# Notebook: a 64-residue minibinder against PhnG

The target was PhnG, a subunit of alpha-D-ribose 1-methylphosphonate 5-triphosphate synthase from Hyphomicrobiales. It belongs to the machinery that lets bacteria use phosphonates as a source of phosphorus.

Target sequence: MSDTTPPPRAIEPRESAFNPDRLDRRSWISTLALAPLTDLDALWDGLADKPSFLWLKAPQRGAAMVRARAGGTGQKFNLGEMTITRCVVQLSTGEAGVAYVAGRSCRHAALAAVFDALLQREDEMDGPIRRGVERLAREIAKRRRRVANEVAASKVDFAMLVQEAGR

The site combined three kinds of surface. Target helices supplied Asp41, Trp44 and Asp45, then Cys106, Arg107, Ala110 and Leu111. A strand supplied Phe53, Leu54 and Trp55, and a second strand segment Gln60 and Arg61. Loops around Lys50 to Ser52, Ala58 to Pro59, Ser92 and Arg104 to Ser105 filled in the edges. It was therefore a greasy, aromatic surface with basic arginines beside it and a few acidic residues on one helix.

Starting binder: SLDYDALKARVEEDNGNPVELFILPKRPGEDQVSIAWRDLETGKLTYGLAIFEDGRWWIFKSLQ

Predicted structure:
Amino acid sequence: MSDTTPPPRAIEPRESAFNPDRLDRRSWISTLALAPLTDLDALWDGLADKPSFLWLKAPQRGAAMVRARAGGTGQKFNLGEMTITRCVVQLSTGEAGVAYVAGRSCRHAALAAVFDALLQREDEMDGPIRRGVERLAREIAKRRRRVANEVAASKVDFAMLVQEAGR
Amino acid sequence: SLDYDALKARVEEDNGNPVELFILPKRPGEDQVSIAWRDLETGKLTYGLAIFEDGRWWIFKSLQ
Repeated sequence: MSDTTPPPRAIEPRESAFNPDRLDRRSWISTLALAPLTDLDALWDGLADKPSFLWLKAPQRGAAMVRARAGGTGQKFNLGEMTITRCVVQLSTGEAGVAYVAGRSCRHAALAAVFDALLQREDEMDGPIRRGVERLAREIAKRRRRVANEVAASKVDFAMLVQEAGR
Repeated sequence: SLDYDALKARVEEDNGNPVELFILPKRPGEDQVSIAWRDLETGKLTYGLAIFEDGRWWIFKSLQ
């Protein structure tokens, strides 16, 4: 007599109800890091009640290694270092938010970490912060498509610029 | 040096009532400052992190 059907440990309903059209955490962390800071400012200013946070790591500037590929498909090489700003916060309810953003803006890192923490709350599954960040993700994707099209259209100008920088 | 009056004015704007502002010991004089303020009408003490960017202060409340 084999008992081969113990119920599998169910993924929490929130996780098992994952909708590919909804941002997961990796995606909203990326969106928060890439969004225009003025858009994050507007989302922040729109909050009716701004919560308090435990600042586990107040915004701090550091460096990260930048790697690139020659010709798009070549071997990776270190292009250089860039400034990143890091931040870690925690809500009183335990959710921890993290940010690693390019550049020197401590406000950007703070907002990104704060929104990452807030997005993890159950009341944000259909809340205004989630809707705002999902809108920003769509705008970033649209902007990236627009930039890609412009780069293709200005292929000659780009090649000329690279030649002048090299000379 | 820190522009105390500008920071206090920003805290008062966010708070809604006049405050007594305290600068807490942490890397003061950079573009981030640990602060506390007492609402002069309610007596409530609040802690925060203030970030100076783009010509203005941005205030984030802290858990004590």

Both the structures and the effects described here were computed, judged from predicted models of the interface; nothing was measured. Each variant was compared with the parent sequence, meaning the best design so far, and its edits were kept only if it ranked higher.

## 1. Methionine in place of Phe60

Our model estimated that methionine in place of Phe60 greatly diminished binding. Phe60, on the binder's fourth strand, had packed against the target's Trp44, Trp55, Ala110 and Leu111. With methionine the model could not place the binder reliably, so no new contacts could be read. Methionine is also nonpolar, but it lacks an aromatic ring, which may be what this pocket between two tryptophans needed. The parent sequence stayed as it was.

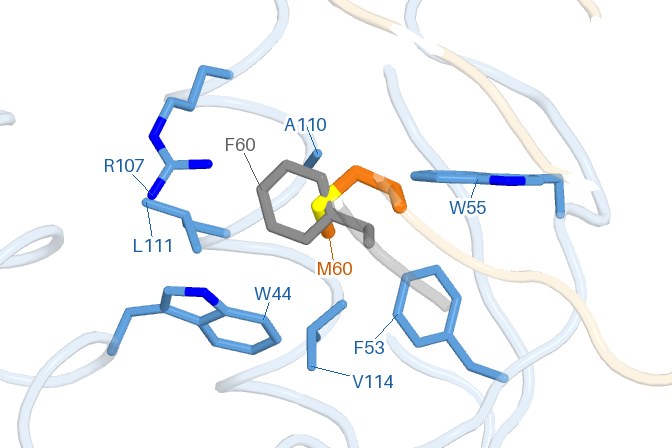
Close-up of methionine in place of Phe60, old side chain gray, new one orange and target residues blue, including Trp44, Trp55, Ala110 and Leu111. Dashes in these pictures mark polar contacts in a single prediction; the text follows the consensus of the predictions, so the two can differ.

## 2. Histidine in place of Leu49, glutamate in place of Ile51

Model output for histidine in place of Leu49 together with glutamate in place of Ile51: strongly impaired binding to the target, as predicted. Both residues sat on the third strand. Leu49 had packed on the target's Trp55, and Ile51 on its Cys106 and Arg107. The new pair gave no dependable placement. Two greasy side chains had become more polar ones, a likely cost where the contacts were made by packing, though the pair cannot show which edit mattered more. Neither was kept.

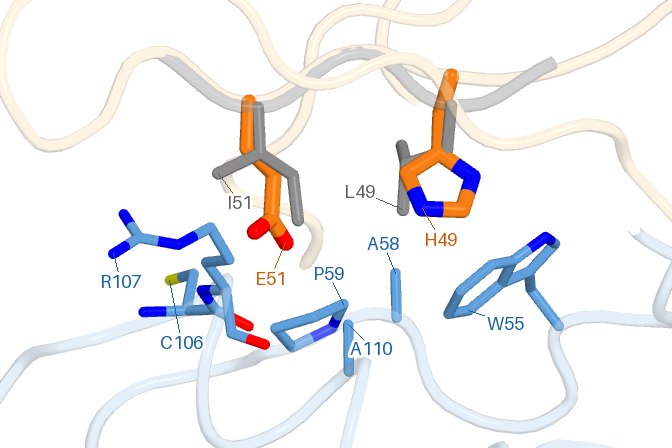
Close-up of histidine in place of Leu49 and glutamate in place of Ile51, laid onto the parent's pose, with target residues including Trp55, Cys106 and Arg107.

## 3. Histidine in place of Glu53

So here's the deal with the variant carrying histidine in place of Glu53: it was predicted to bind the target much worse. Glu53, on the third strand, had been the busiest residue in the interface. Its side chain formed a salt bridge with the target's Arg107, and hydrogen bonds to Ser105 and to the backbone of Cys106 and Arg107. Histidine left the model without a trustworthy pose. It carries no negative charge to offer an arginine, which probably explains much of the loss. Glu53 remained in the parent sequence.

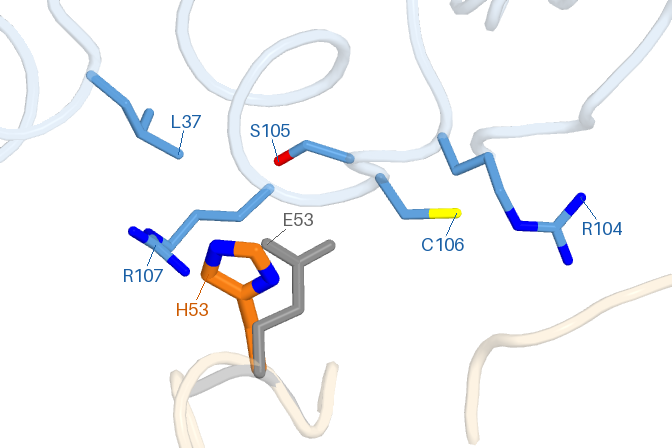
Close-up of histidine in place of Glu53, laid onto the parent's pose, with target residues including Arg104, Ser105, Cys106 and Arg107.

## 4. Isoleucine in place of Glu53, tyrosine in place of Trp58

Our model estimated that isoleucine in place of Glu53, combined with tyrosine in place of Trp58, greatly diminished binding. Glu53 had the polar and charged contacts just described. Trp58, on the neighboring fourth strand, had packed on the target's Asp41 and Arg107. The modelled complex was too uncertain to show what replaced them. Isoleucine can neither hydrogen-bond through its side chain nor pair with Arg107, so it was a plausible source of trouble, but the tyrosine's share stayed unknown. The parent sequence was unchanged.

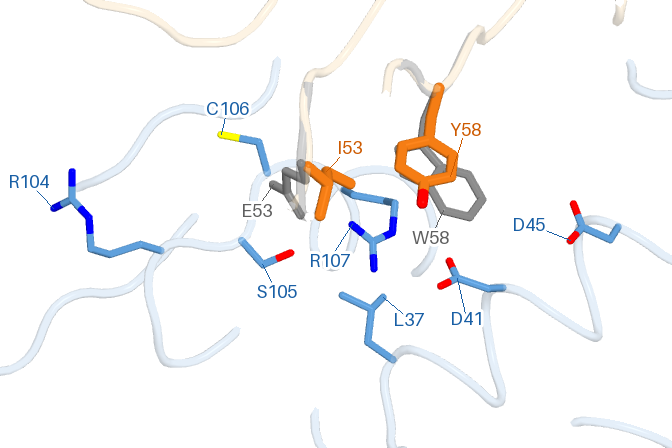
Close-up of isoleucine in place of Glu53 and tyrosine in place of Trp58, laid onto the parent's pose, with target residues including Asp41, Ser105 and Arg107.

## 5. Serine in place of Asp31, tyrosine in place of Asp54

Model output for serine in place of Asp31 together with tyrosine in place of Asp54: strongly impaired binding to the target, again a prediction. Both aspartates lay in binder loops, and each had made a salt bridge: Asp31 with the target's Arg61, Asp54 with its Arg107. No settled arrangement emerged for the variant. Serine and tyrosine are both uncharged, so the likeliest explanation is that two arginines lost their acidic partners at once. The two losses were not separated, and both aspartates stayed.

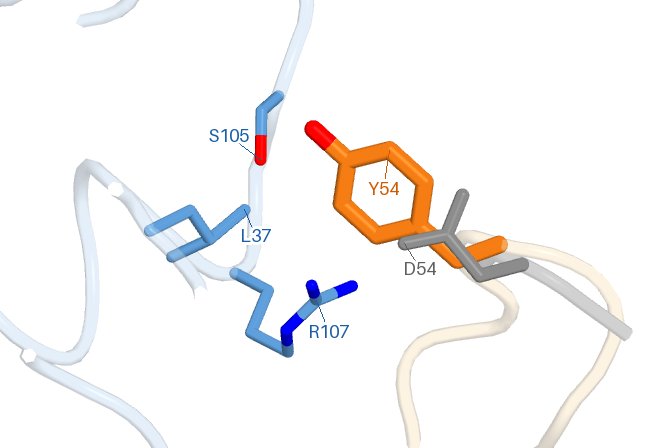
Close-up of tyrosine in place of Asp54, laid onto the parent's pose, with the target's Leu37, Ser105 and Arg107.

## 6. Lysine in place of Ser62

So here's the deal with the variant carrying lysine in place of Ser62: it was predicted to bind the target much worse. Ser62, in the loop after the fourth strand, had made a hydrogen bond to the target's Trp55. Lysine left the binder's position unresolved. It is far longer than serine and charged, and probably suited a spot beside Trp55 and Phe53 poorly. The parent sequence kept its serine.

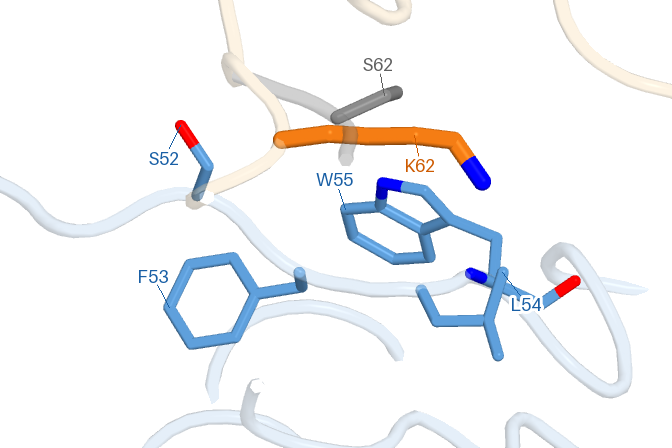
Close-up of lysine in place of Ser62, laid onto the parent's pose, with the target's Ser52, Phe53, Leu54 and Trp55.

## 7. Valine in place of Arg27, phenylalanine in place of Leu63

Our model estimated that valine in place of Arg27, along with phenylalanine in place of Leu63, greatly diminished binding. Arg27, in a loop, had no steady contact with the target. Leu63 had packed on the target's Ser52, Phe53, Leu54 and Ser92, while its backbone paired with that of Phe53. The new model was too unsure for its contacts to be trusted. Phenylalanine is bulkier than leucine and may have crowded that spot, but the valine came with it, so the blame could not be assigned. Neither edit was carried forward.

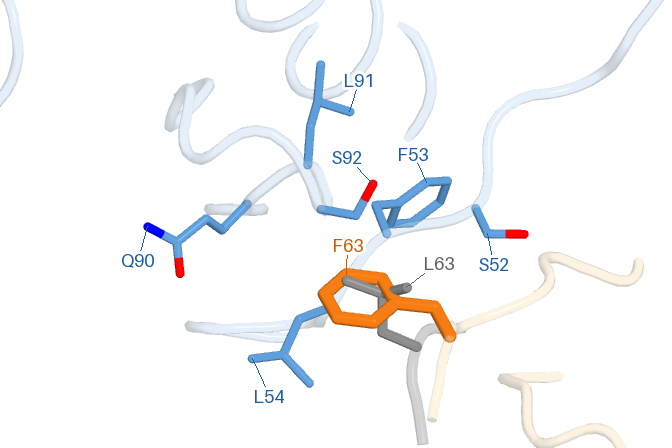
Close-up of phenylalanine in place of Leu63, with target residues including Ser52, Phe53, Leu54 and Ser92.

## 8. Histidine in place of Trp58

Model output for histidine in place of Trp58: essentially unaltered binding to the target, by prediction. Trp58 had packed on the target's Asp41 and Arg107; His58 still packed on Arg107 but not on Asp41. Elsewhere, binder Pro28 gained packing on Ala58 and Lys61 on Lys50. Against that, Glu53 lost its packing on Arg107, Asp54 its salt bridge with Arg107, and Ser62 its hydrogen bond to Trp55. Histidine is a smaller ring, but apparently still enough to cover Arg107. With no gain in rank, Trp58 stayed in the parent sequence.

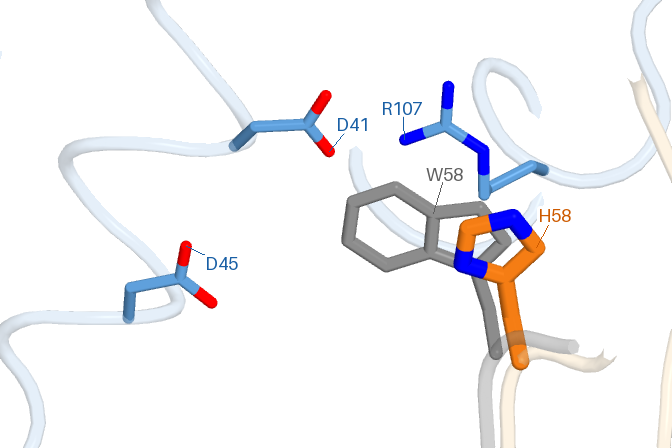
Close-up of histidine in place of Trp58, with the target's Asp41, Asp45 and Arg107.

## 9. Isoleucine in place of Leu2

So here's the deal with the variant carrying isoleucine in place of Leu2: it was predicted to bind the target much better. Residue 2 sat in a loop near the start of the binder and had no steady target contact before or after the edit. The one recorded gain was elsewhere, a hydrogen bond from the backbone of binder Lys61 to the target's Trp55. That seems too little to account for so large a change, and the contacts do not explain it. Ile2 became part of the parent sequence.

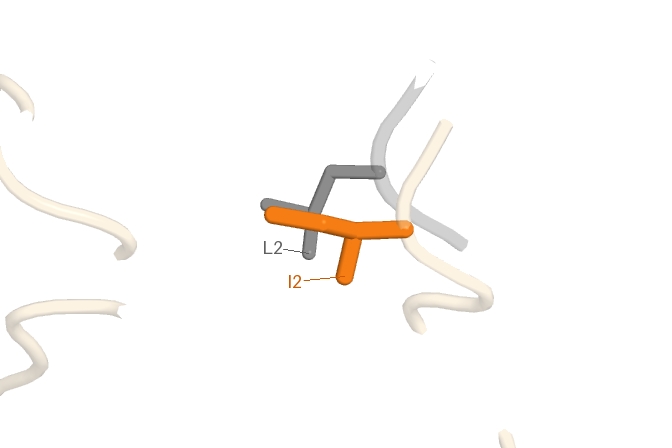
Close-up of isoleucine in place of Leu2, with no target residue close enough to be drawn.

## 10. Aspartate in place of Arg27, tryptophan in place of Ser62

Our model estimated that aspartate in place of Arg27, paired with tryptophan in place of Ser62, greatly diminished binding. Arg27 had only grazed the target's Ala58, whereas Ser62 had its hydrogen bond to Trp55. The variant produced no pose worth interpreting. Like lysine earlier, tryptophan is much larger than serine, so lack of room at position 62 is a reasonable suspicion, though the aspartate may have contributed. The parent sequence, now with Ile2, was retained.

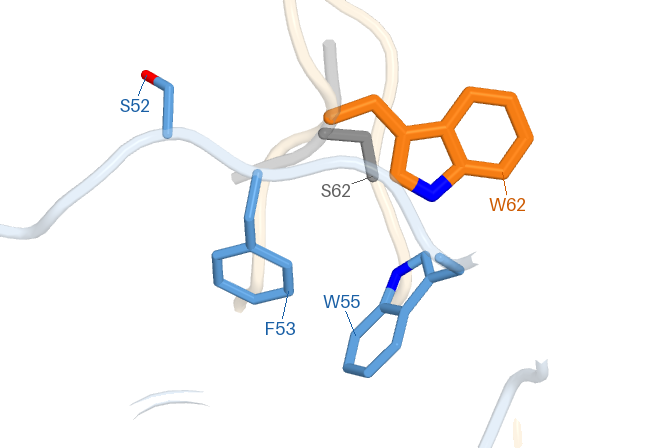
Close-up of tryptophan in place of Ser62, with the target's Ser52, Phe53 and Trp55.

## 11. Tyrosine in place of Gln32, lysine in place of Leu63

Model output for tyrosine in place of Gln32 together with lysine in place of Leu63: improved binding to the target, as predicted, by a plain margin. In its loop, Gln32 had packed on the target's Pro59 and hydrogen-bonded to that residue's backbone; Tyr32 packed on Ala58 instead. Lys63 kept the packing on Ser52 and Phe53 and the backbone pairing with Phe53, but gave up Leu54 and Ser92. Nearby, binder Asp31 gained packing on Arg61 and Cys106 and a side-chain hydrogen bond to the backbone of Arg61. That fuller role for Asp31 may have helped, but the edits' separate shares are unknown. Both were carried forward.

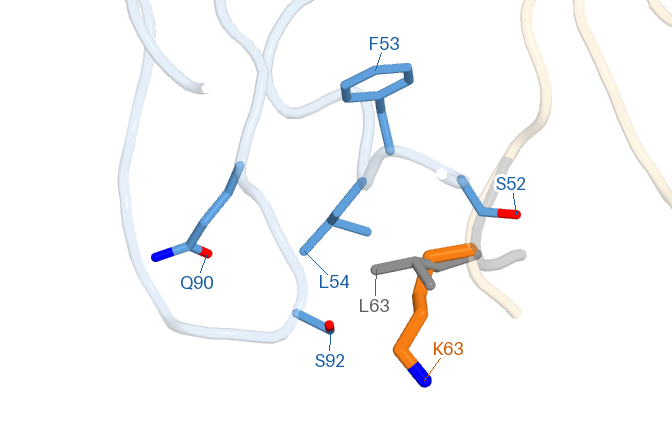
Close-up of lysine in place of Leu63, with target residues including Ser52, Phe53, Leu54 and Ser92.

## 12. Isoleucine in place of Arg10, alanine in place of Leu49

So here's the deal with the variant carrying isoleucine in place of Arg10 and alanine in place of Leu49: it was predicted to bind the target much worse. Arg10, on the binder's first helix, had come only marginally near the target's Asp45. Leu49 had packed on Trp55. The prediction offered no firm placement afterward. Alanine is nonpolar but small, and probably left Trp55 poorly covered; the loss of Arg10's charge could also have counted. The parent sequence kept both original residues.

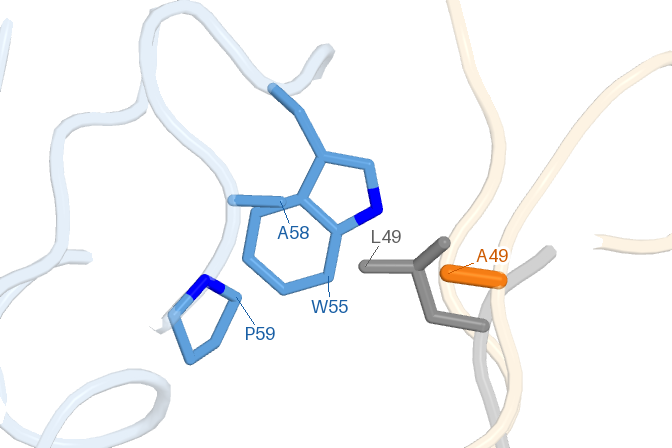
Close-up of alanine in place of Leu49, with the target's Trp55, Ala58 and Pro59.

## 13. Glutamine in place of Asp31, lysine in place of Trp58

Our model estimated that glutamine in place of Asp31, together with lysine in place of Trp58, greatly diminished binding. By this stage Asp31 held Arg61 through a salt bridge, a hydrogen bond to its backbone and packing, and also touched Cys106. Trp58 packed on Asp41, Trp44 and Arg107. None of this could be followed into the variant, whose pose was unreliable. Lysine swaps a broad aromatic ring for a positive charge near Arg107, a likely handicap, but the pair alone could not isolate it. Neither edit was adopted.

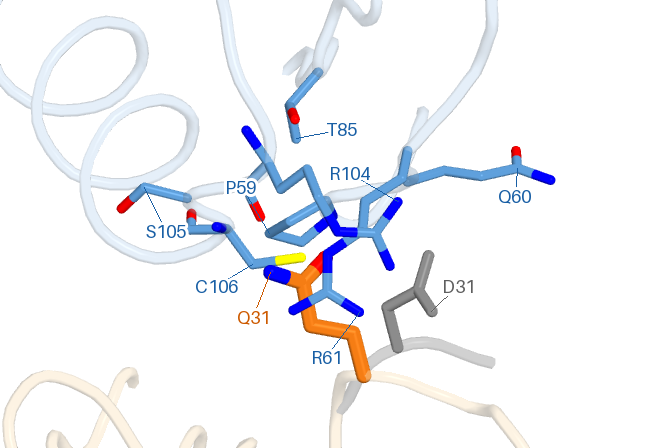
Close-up of glutamine in place of Asp31, laid onto the parent's pose, with target residues including Pro59, Arg61 and Cys106.

## 14. Tyrosine in place of Phe60

Model output for tyrosine in place of Phe60: strongly impaired binding to the target, in prediction. Phe60 still packed on Trp44, Trp55, Ala110 and Leu111 in the parent sequence. Tyrosine keeps the aromatic ring and adds a hydroxyl, yet the model lost its grip on the complex. The added polar group was probably unwelcome among these mostly nonpolar neighbors. Taken with the methionine result, aromaticity alone did not seem to be enough. Phe60 stayed.

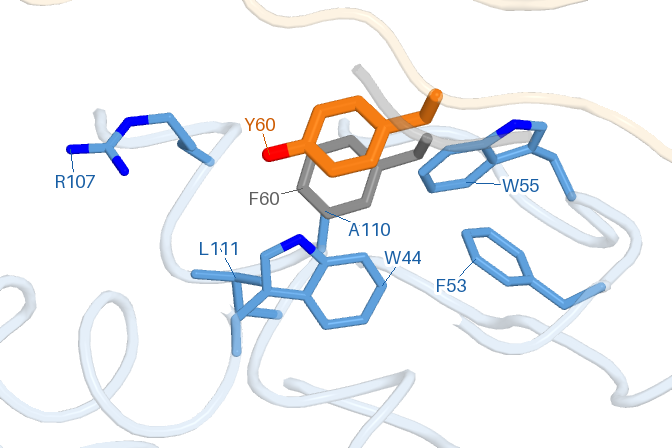
Close-up of tyrosine in place of Phe60, with target residues including Trp44, Trp55, Ala110 and Leu111.

## 15. Glutamine in place of Asp31

So here's the deal with the variant carrying glutamine in place of Asp31 alone: it was predicted to bind the target worse, plainly but not drastically. Gln31 kept the hydrogen bond to the backbone of Arg61 and the packing on Arg61 and Cys106. Only the salt bridge with Arg61 was gone, since glutamine is uncharged, and that is the likely cost. This also sheds light on the earlier pair: glutamine by itself left a readable pose, so lysine at position 58 probably added to that larger failure. Asp31 was retained.

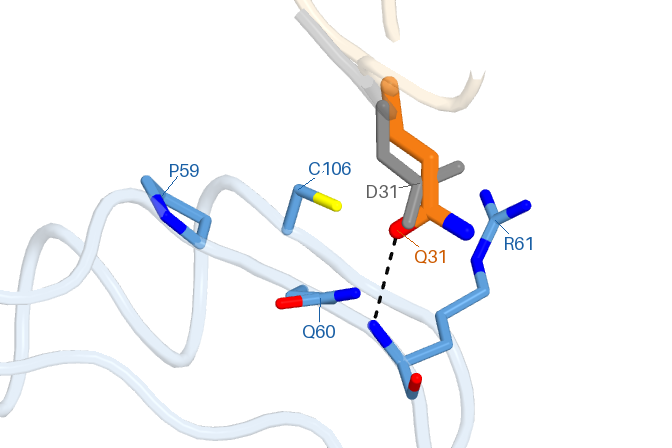
Close-up of glutamine in place of Asp31, with the target's Pro59, Gln60, Arg61 and Cys106.

## 16. Arginine in place of Tyr32

Our model estimated that arginine in place of Tyr32 greatly diminished binding. Tyr32 had packed on the target's Ala58. Arginine gave no pose that could be relied on. It brings a positive charge to a spot whose contact was a small nonpolar residue, with the target's own Arg61 in the neighborhood, and that is a plausible reason for the drop. The parent sequence kept Tyr32.

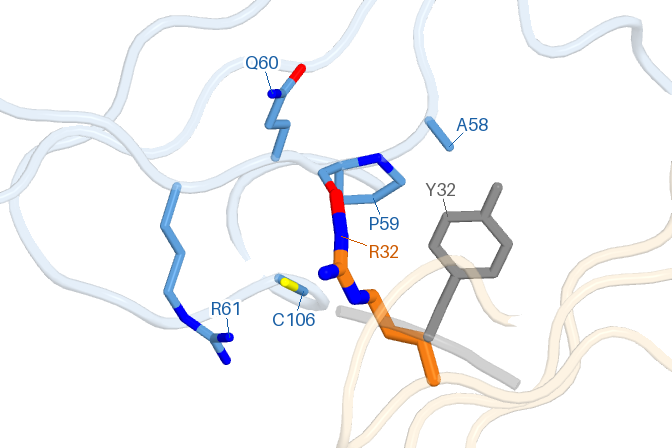
Close-up of arginine in place of Tyr32, with target residues including Ala58, Pro59 and Arg61.

## The final design

The best design overall was the parent sequence left standing here, with Ile2, Tyr32 and Lys63 as its differences from the start. It was predicted to bind far better than the starting binder.

Final binder: SIDYDALKARVEEDNGNPVELFILPKRPGEDYVSIAWRDLETGKLTYGLAIFEDGRWWIFKSKQ

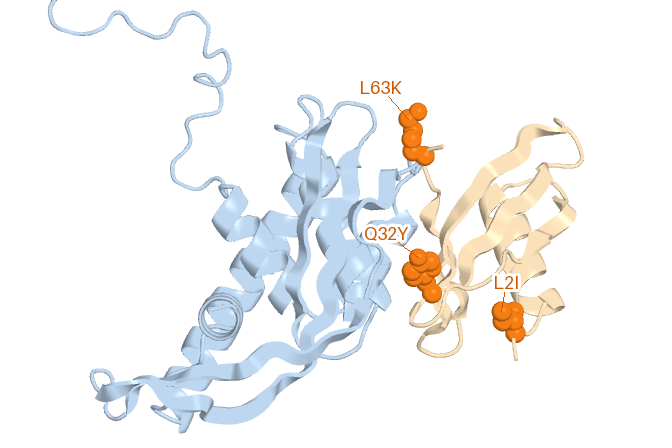
The whole final complex, target pale blue and binder pale orange, with the side chains that differ from the start shown as orange spheres.

## What this target wants from a binder

The predictions favor a greasy center ringed by acidic residues. At position 60, facing Trp44, Trp55, Ala110 and Leu111, they favor phenylalanine specifically: both methionine and tyrosine failed alone. Leucine at 49 and isoleucine at 51 suit the packing on Trp55 and on Cys106 and Arg107, though their replacements were tested only in company.

Around that center, the target's arginines call for negative charge. Glu53 looks the hardest to replace, since histidine alone was enough to spoil the prediction. Asp31 is favored opposite Arg61, where losing only the charge carried a plain cost. Asp54 probably serves Arg107 in the same way, but its one direct replacement came paired with another edit.

Position 58 is more forgiving: tryptophan and histidine ranked about equally, while lysine is best avoided. Position 62 favors small serine; lysine failed there alone, and tryptophan failed in a pair. At position 32 tyrosine is favored and arginine is not. Lysine is acceptable at 63 in the company of Tyr32, and phenylalanine there remains doubtful.

Finally, the large predicted gain from Ile2, which has no steady target contact, is a reminder that contacts alone do not account for every result.